# Changes to a nanobody designed against PqqD

The starting design is a nanobody that sits against coenzyme PQQ synthesis protein D (PqqD) from Microbacteriaceae, almost entirely through its CDR3 loop.

Target sequence: MRVADGVGIEVDGDVVYAAPLPDGPIMVLQGVAALIWTVSAGLERGDVAGVVAERTGADVASIRADIDAFLREMLERGLLVED

Starting nanobody: QVQLQESGGGLVQAGGSLRLSCAASGNDVRIDTMGWYRQAPGKERELVASISYGGSTNYADSVKGRFTISRDNAKNTVYLQMNSLKPEDTAVYYCAAEAPLPAATPFLGPAGIIYWGQGTQVTVSS

The two are predicted to dock like this:
């Protein structure tokens, strides 16, 4: 996956802001949501949960549904795209 | 998705008043924070005022004492009462609303989305 064309990204401390430019809705991500966004670039959709589980110490089976739903929403909003 | 509909802009003489309204519609998601931003020609968009669901307010220094923000949570509507208007208040005023990201869970932590209105022109003549 990669960030879609025409999406603006800004990072302020540990907060990620992502929006379709120029006037799209602004996604505001902190905590694990920001981590998921950050690691998703350059990964296949199915691989993200494993990386997040490793980084957070969570059991991958317990978090996969949350990660899949988050990524589905990013794809539906056109913020991320699959190759 | 949340849609925002602004109204109440227009032309007014310096020292006059306007009241802006913005209604949020869409899904049944609670709107956490609503507010008003403005953008004058050649300038960046700046916060004017914001109000939380619980009623906590913030104002830009340039509007304190002249502008009052309020909201009706039952109607998901935010209001900006603008008194003692000055020519430097001339701008496009944008309604903004922050809602939880639909996919947010306790594991994900804080995650939200800010929606924008289309803007309403406020012009203050001298």
């Amino acid at each position: 996956m990669r960030v879609a064309d025409g999406v603006g990204i800004e990072v302020d401390g540990d907060v990620v802001y992502a929006a379709p430019l120029p006037d799209g809705p602004i996604m505001v991500l902190q905590g694990v949501a920001a981590l998921i966004w950050t690691v998703s670039a350059g990964l296949e959709r199915g691989d993200v949960a494993g990386v997040v589980a490793e980084r957070t110490g969570a059991d991958v089976a317990s978090i996969r549904a949350d990660i899949d739903a988050f990524l589905r929403e990013m794809l539906e909003r056109g913020l991320l795209v699959e190759d | 998705q949340v849609q925002l509909q602004e109204s109440g802009g227009g032309l007014v003489q310096a020292g006059g008043s306007l009241r802006l309204s913005c209604a949020a519609s869409g899904n049944d998601v609670r709107i956490d924070t609503m507010g008003w931003y403005r953008q004058a020609p050649g300038k960046e968009r700046e916060l004017v005022a914001s109000i939380s669901y619980g009623g906590s307010t913030n104002y830009a220094d340039s509007v304190k004492g002249r502008f009052t923000i309020s909201r009706d949570n039952a109607k998901n509507t935010v209001y900006l009462q603008m008194n003692s208007l000055k020519p430097e208040d001339t701008a496009v005023y944008y309604c903004a609303a922050e809602a939880p990201l639909p996919a947010a869970t306790p594991f994900l932590g804080p995650a939200g989305i800010i929606y924008w209105g289309q803007g309403t022109q406020v012009t203050v003549s001298s």

Numbering is sequential along each chain, not by an antibody scheme. Residues above 100 are the nanobody's, and lower ones are the target's unless stated otherwise.

L101 through T105 lie along the target helix bearing D66, F70 and E73. F107 and L108 meet the helical residues V32 and A33, and P110, G112 and I114 form backbone hydrogen bonds with the strand from I26 to Q30.

All structures and effects described here come from computer prediction, not measurement. Each variant is made from, and compared with, the parent, meaning the best design so far.

1. Q: G112 bonds to V28 through its backbone. What does G112Y do? A: It is expected to enhance affinity and becomes the parent. Tyrosine keeps the bond and rests against V28. Replacing flexible glycine may also steady the strand pairing.

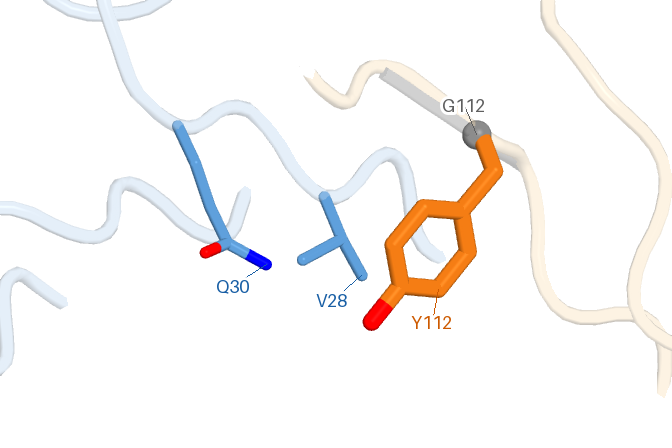
G112Y near V28 and Q30, with the old side chain gray, the new one orange and target residues blue. Throughout, dashed lines are the polar contacts of just the one model drawn; the discussion ignores those that don't recur across predictions.

2. Q: Y112 bonds to and leans on V28. How does Y112I compare? A: Predicted affinity is about the same, and the parent stays. Isoleucine makes the same contacts, so an aromatic ring seems unnecessary.

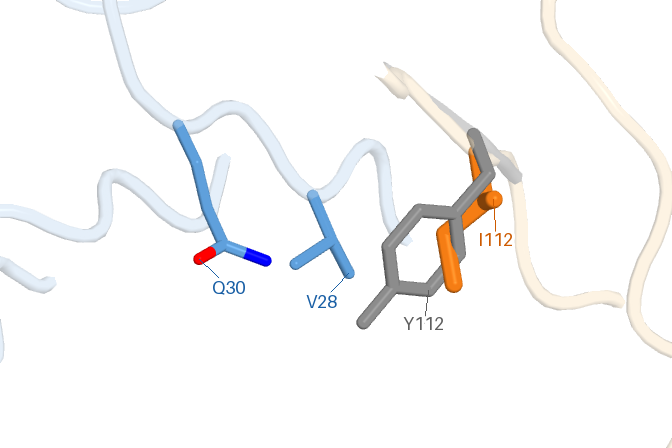
Y112I beside V28 and Q30.

3. Q: Y112 and I114 flank V28, and I114's backbone bonds to I26. What follows from Y112W with I114A? A: The pair is expected to reduce affinity sharply and is dropped. No reliable binding arrangement emerges. Alanine may leave too little nonpolar surface against the strand, though the changes are not separated.

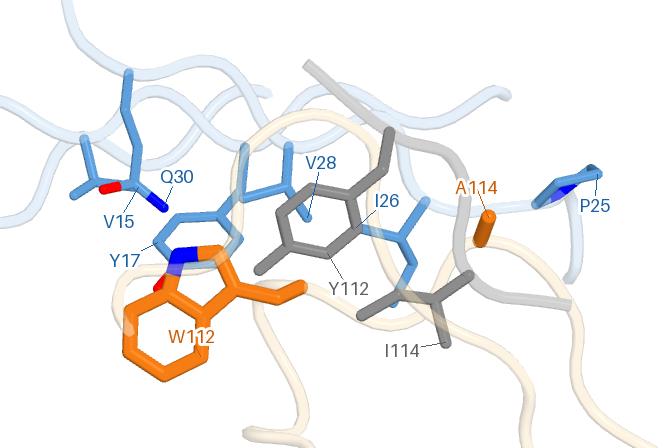
Y112W and I114A laid onto the parent's pose, near I26, V28 and Q30.

4. Q: L108 touches F70 and bonds to the backbone of V32 and A33, while I114 holds the strand. What about L108P with I114T? A: A large drop in affinity is predicted, so the parent stays. The nanobody's placement becomes uncertain. Proline restricts the backbone and threonine is smaller and more polar than isoleucine; either could be responsible.

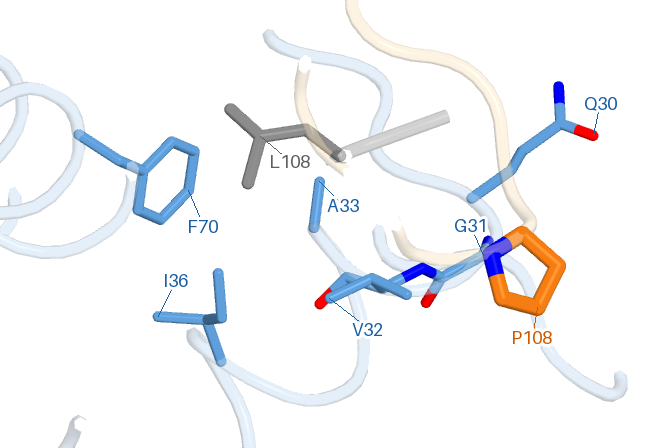
L108P laid onto the parent's pose, near V32, A33 and F70.

5. Q: P102 touches E73, and A103 touches A69 and bonds to E73 through its backbone. What do P102R and A103S do? A: Together they are expected to enhance affinity, and both are carried forward. R102 gains a backbone bond to E73 and a salt bridge with E76, despite lying near positive R77. S103 adds a hydrogen bond to E73 and reaches F70. Both plausibly suit this acidic helix face.

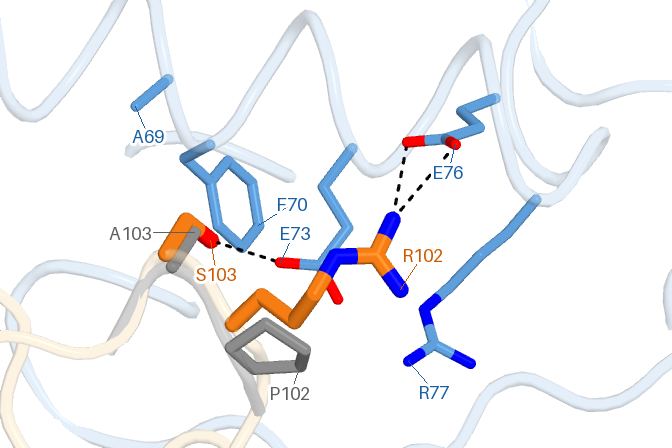
P102R and A103S beside A69, F70, E73, E76 and R77.

6. Q: S103 hydrogen-bonds to E73, and T105 to D66. How does S103L with T105R fare? A: It is expected to reduce affinity and is set aside. R105 forms a salt bridge with D66, but L103 loses serine's side-chain bond and its F70 contact. The bridge apparently cannot replace what the small polar residues provide.

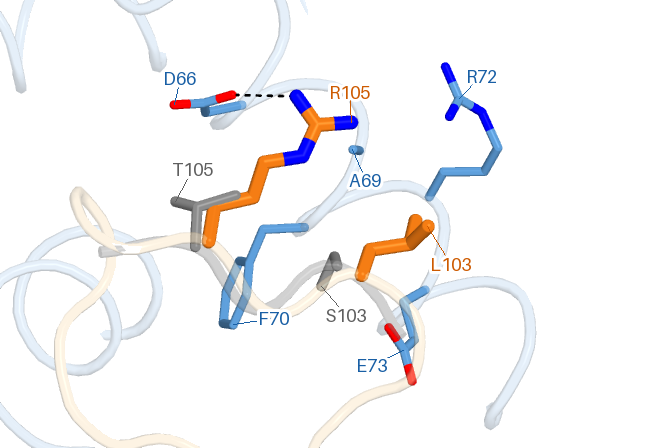
S103L and T105R near D66, A69, F70 and E73.

7. Q: S103 engages A69, F70 and E73, while G109 only grazes Q30. What happens with S103G and G109I? A: Predicted affinity falls steeply, and neither is kept. I109 reaches A33, I36, D66 and F70, but G103 has no lasting contact, and the R102–E76 bridge and L108–V32 bond disappear. The loop seems to shift at the expense of existing contacts.

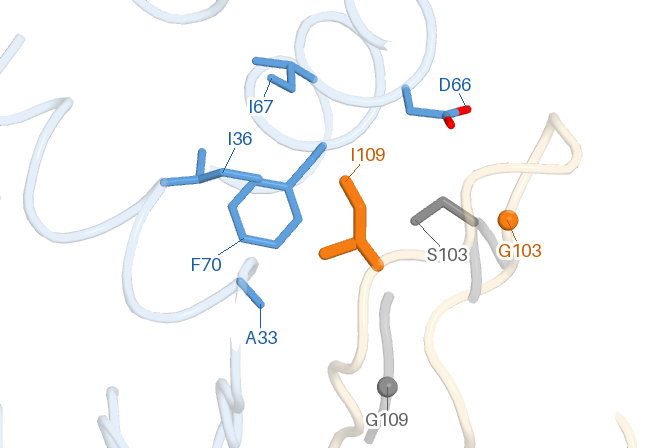
S103G and G109I near A33, I36, D66 and F70, with the parent laid onto the new pose.

8. Q: I113 lies against P25, M27 and R77, and Y115 against P25. What is the effect of I113Q with Y115G? A: Lower affinity is expected, so the parent stands. Q113 hydrogen-bonds to R77 but gives up the nonpolar contacts, G115 hardly reaches P25, and L101 leaves F70 and E73. Lost hydrophobic cover is a likely cause.

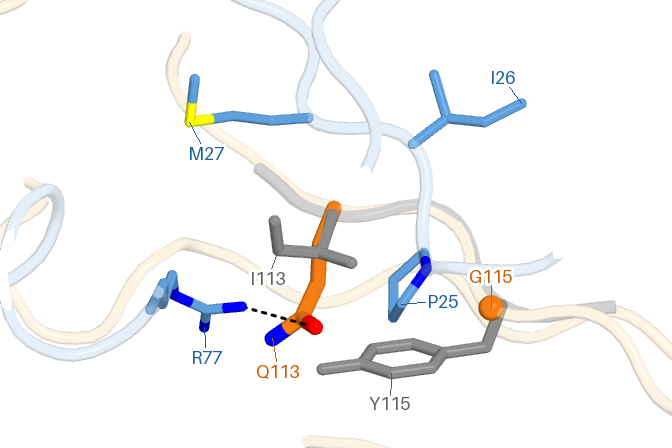
I113Q and Y115G near P25, M27 and R77.

9. Q: A111 skims V28, L29 and A33, and I114 contacts I26 and V28. What do A111W and I114F do? A: They are expected to reduce affinity greatly and are discarded. No dependable complex is predicted. Either large ring might crowd the strand pairing.

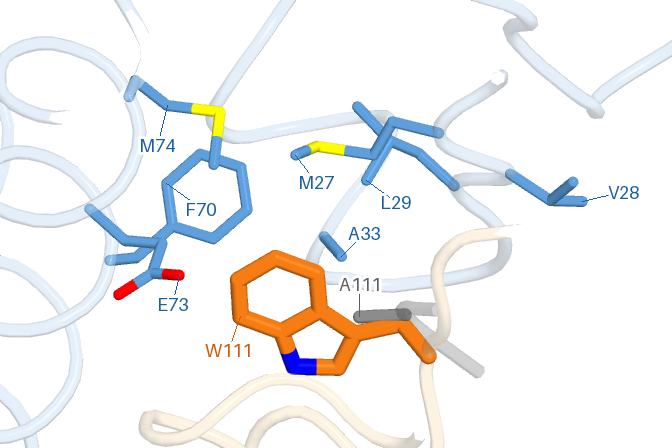
A111W near M27, V28, L29, A33 and F70.

10. Q: L108 touches F70 and bonds to V32 and A33. How does L108Y fare? A: Affinity is expected to change little, and leucine stays. Tyrosine spreads across V32, A33, I36, D66 and F70 but loses the V32 backbone bond, so gains and losses may cancel.

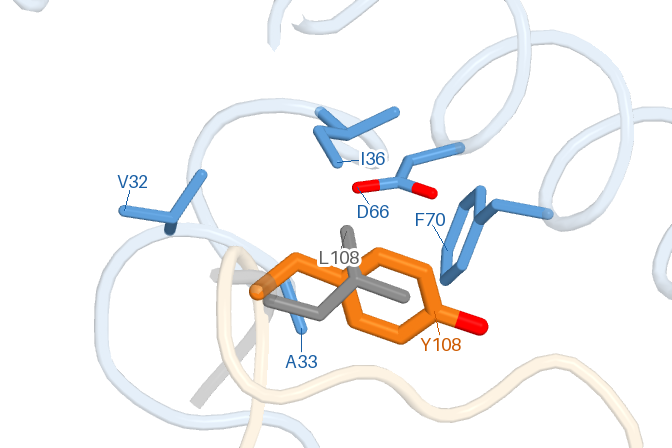
L108Y among V32, A33, I36, D66 and F70.

11. Q: G109 brushes Q30, and Y112 pairs with V28. What follows from G109K with Y112P? A: Much weaker binding is predicted, and the parent remains. P112 keeps its V28 contacts, but K109 finds no stable partner and L108 loses its backbone bonds to V32 and A33. Either change could distort the loop.

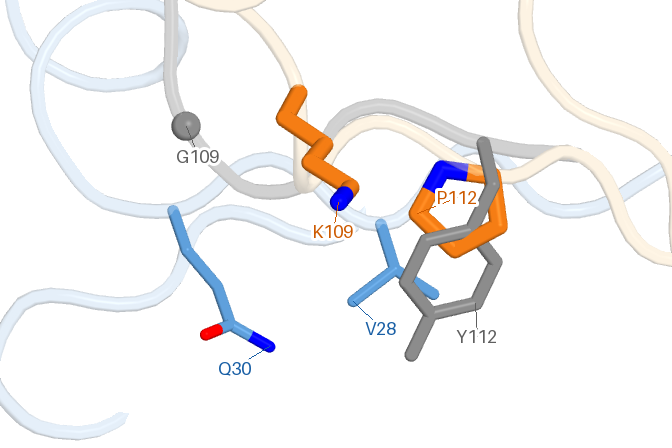
G109K and Y112P near V28 and Q30.

12. Q: T105 bonds to D66, and I113 meets P25, M27 and R77. What about T105V with I113F? A: Predicted affinity holds roughly level, and neither is adopted. V105 touches D66 without the hydrogen bond, while F113 adds I26 to its contacts. Both changes may be tolerated, or they may offset each other.

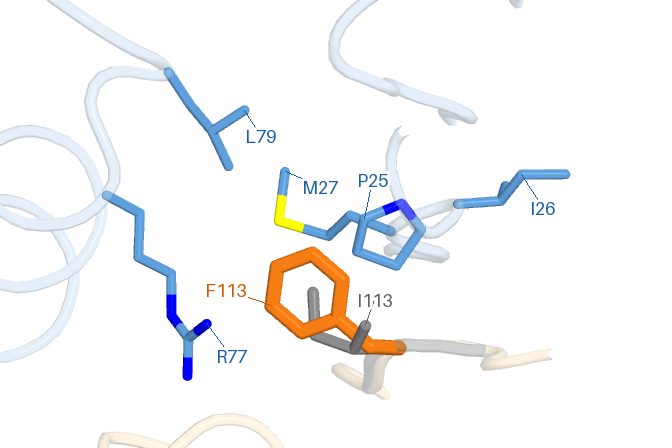
I113F near P25, I26, M27 and R77.

13. Q: L108 contacts V32, A33 and F70, and Y115 rests on P25. What do L108I and Y115E do? A: The pair is expected to reduce affinity and is not kept. I108 still touches F70 but loses the V32 bond, E115 still meets P25, and I114 slips off V28. Branching near the backbone or the new charge may unsettle the fit.

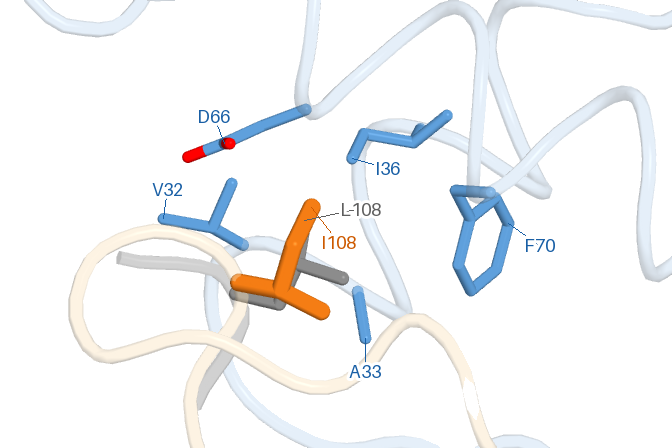
L108I near V32, A33, D66 and F70.

14. Q: P110 touches Q30 and bonds to its backbone, while I113 contacts P25, M27 and R77. How does P110I with I113L compare? A: It is expected to enhance affinity and becomes the parent. I110 keeps the Q30 contacts, and L113 stays on P25 and M27 but leaves R77. The contacts do not explain the gain or show which change supplies it.

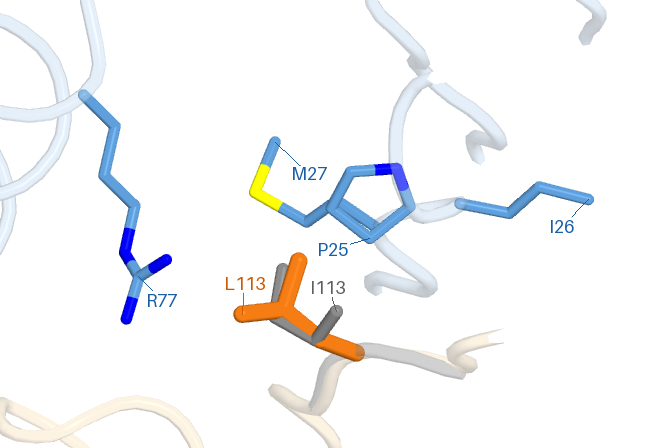
I113L near P25, M27 and R77.

15. Q: R102 engages E73 and E76, and L113 covers P25 and M27. What happens with R102P and L113V? A: Predicted affinity declines, so the parent is retained. Proline gives up the E76 bridge and E73 backbone bond, and the shorter valine misses M27. Both losses may contribute.

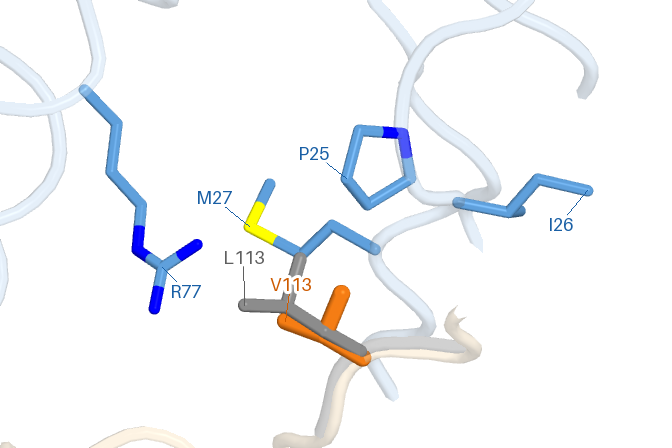
L113V near P25, M27 and R77.

16. Q: Y112 leans on V28, and L113 on P25 and M27. What is the effect of Y112W with L113D? A: They are expected to reduce affinity and are dropped. W112 keeps only the backbone bond. D113 bridges to R77 but sits near negative E73 and abandons the nonpolar patch, a likely cost, and the R102–E76 bridge breaks. Since a complex is still predicted with W112, I114A is the stronger suspect in variant 3.

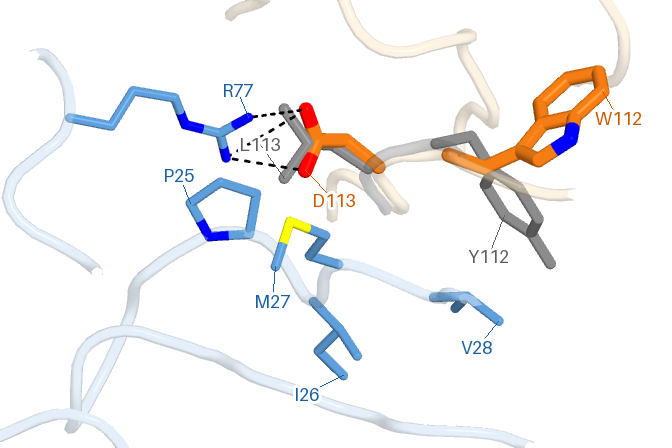
Y112W and L113D near P25, M27, V28 and R77.

17. Q: G109 makes only glancing contact with Q30. What does G109R do? A: Weaker binding is predicted, and glycine stays. Arginine merely skims Q30, G31 and V32, while L108 loses its V32 bond, as with the other replacements at 109. L108Y tolerates that loss, so the underlying problem may be a loop shape that needs glycine.

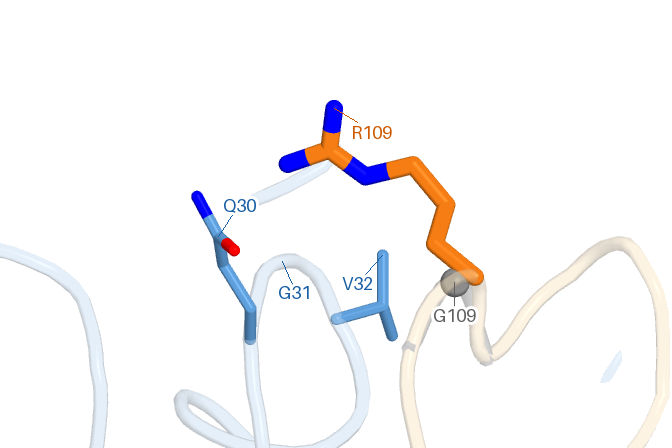
G109R near Q30, G31 and V32.

18. Q: Y112 bonds to and rests against V28. How does Y112R fare? A: No appreciable change in affinity is expected, and tyrosine stays. R112 keeps only the backbone bond, while I110 now touches V28. Steady backbone pairing seems to matter more here than a particular side chain.

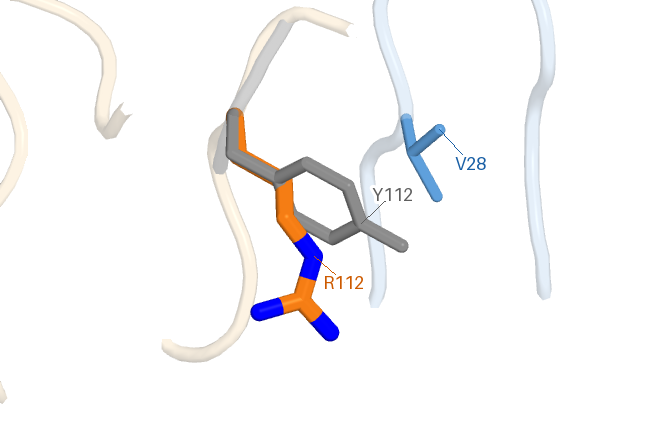
Y112R beside V28.

The best design carries P102R, A103S, P110I, G112Y and I113L. Its interface is confidently modelled, and its predicted affinity is far higher than the starting design's.

Final nanobody: QVQLQESGGGLVQAGGSLRLSCAASGNDVRIDTMGWYRQAPGKERELVASISYGGSTNYADSVKGRFTISRDNAKNTVYLQMNSLKPEDTAVYYCAAEAPLRSATPFLGIAYLIYWGQGTQVTVSS

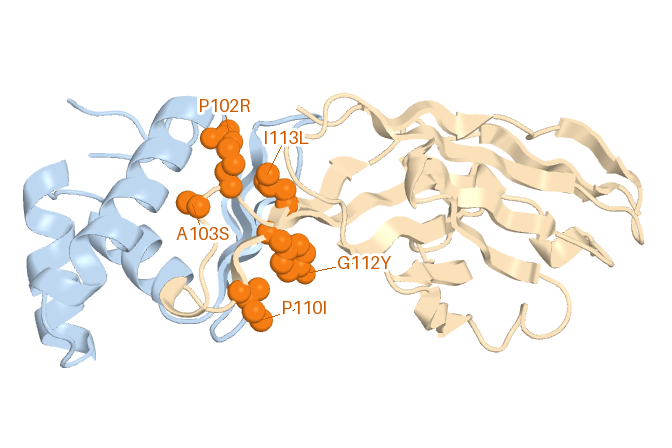
The final complex, with the target pale blue, the nanobody pale orange and the side chains that differ from the start as orange spheres.

## What this target wants from a binder

The predictions favor a CDR3 that pairs its backbone with target I26, V28 and Q30 through positions 114, 112 and 110. Isoleucine suits 110 and 114, and tyrosine, isoleucine and arginine serve about equally at 112. They favor nonpolar side chains at 113 and 115 over P25 and M27, and leucine or tyrosine at 108 against F70. Along the acidic helix, they favor arginine at 102 with serine at 103, facing E76 and E73, and a small residue at 105 beside D66. L101 and F107 supply further hydrophobic contact but are never varied.

The predictions argue against replacing G109, and against trading nonpolar contact at 113 for a polar bond to R77. Replacing I114 also looks risky: every such variant loses a reliable placement, although each carries a second change.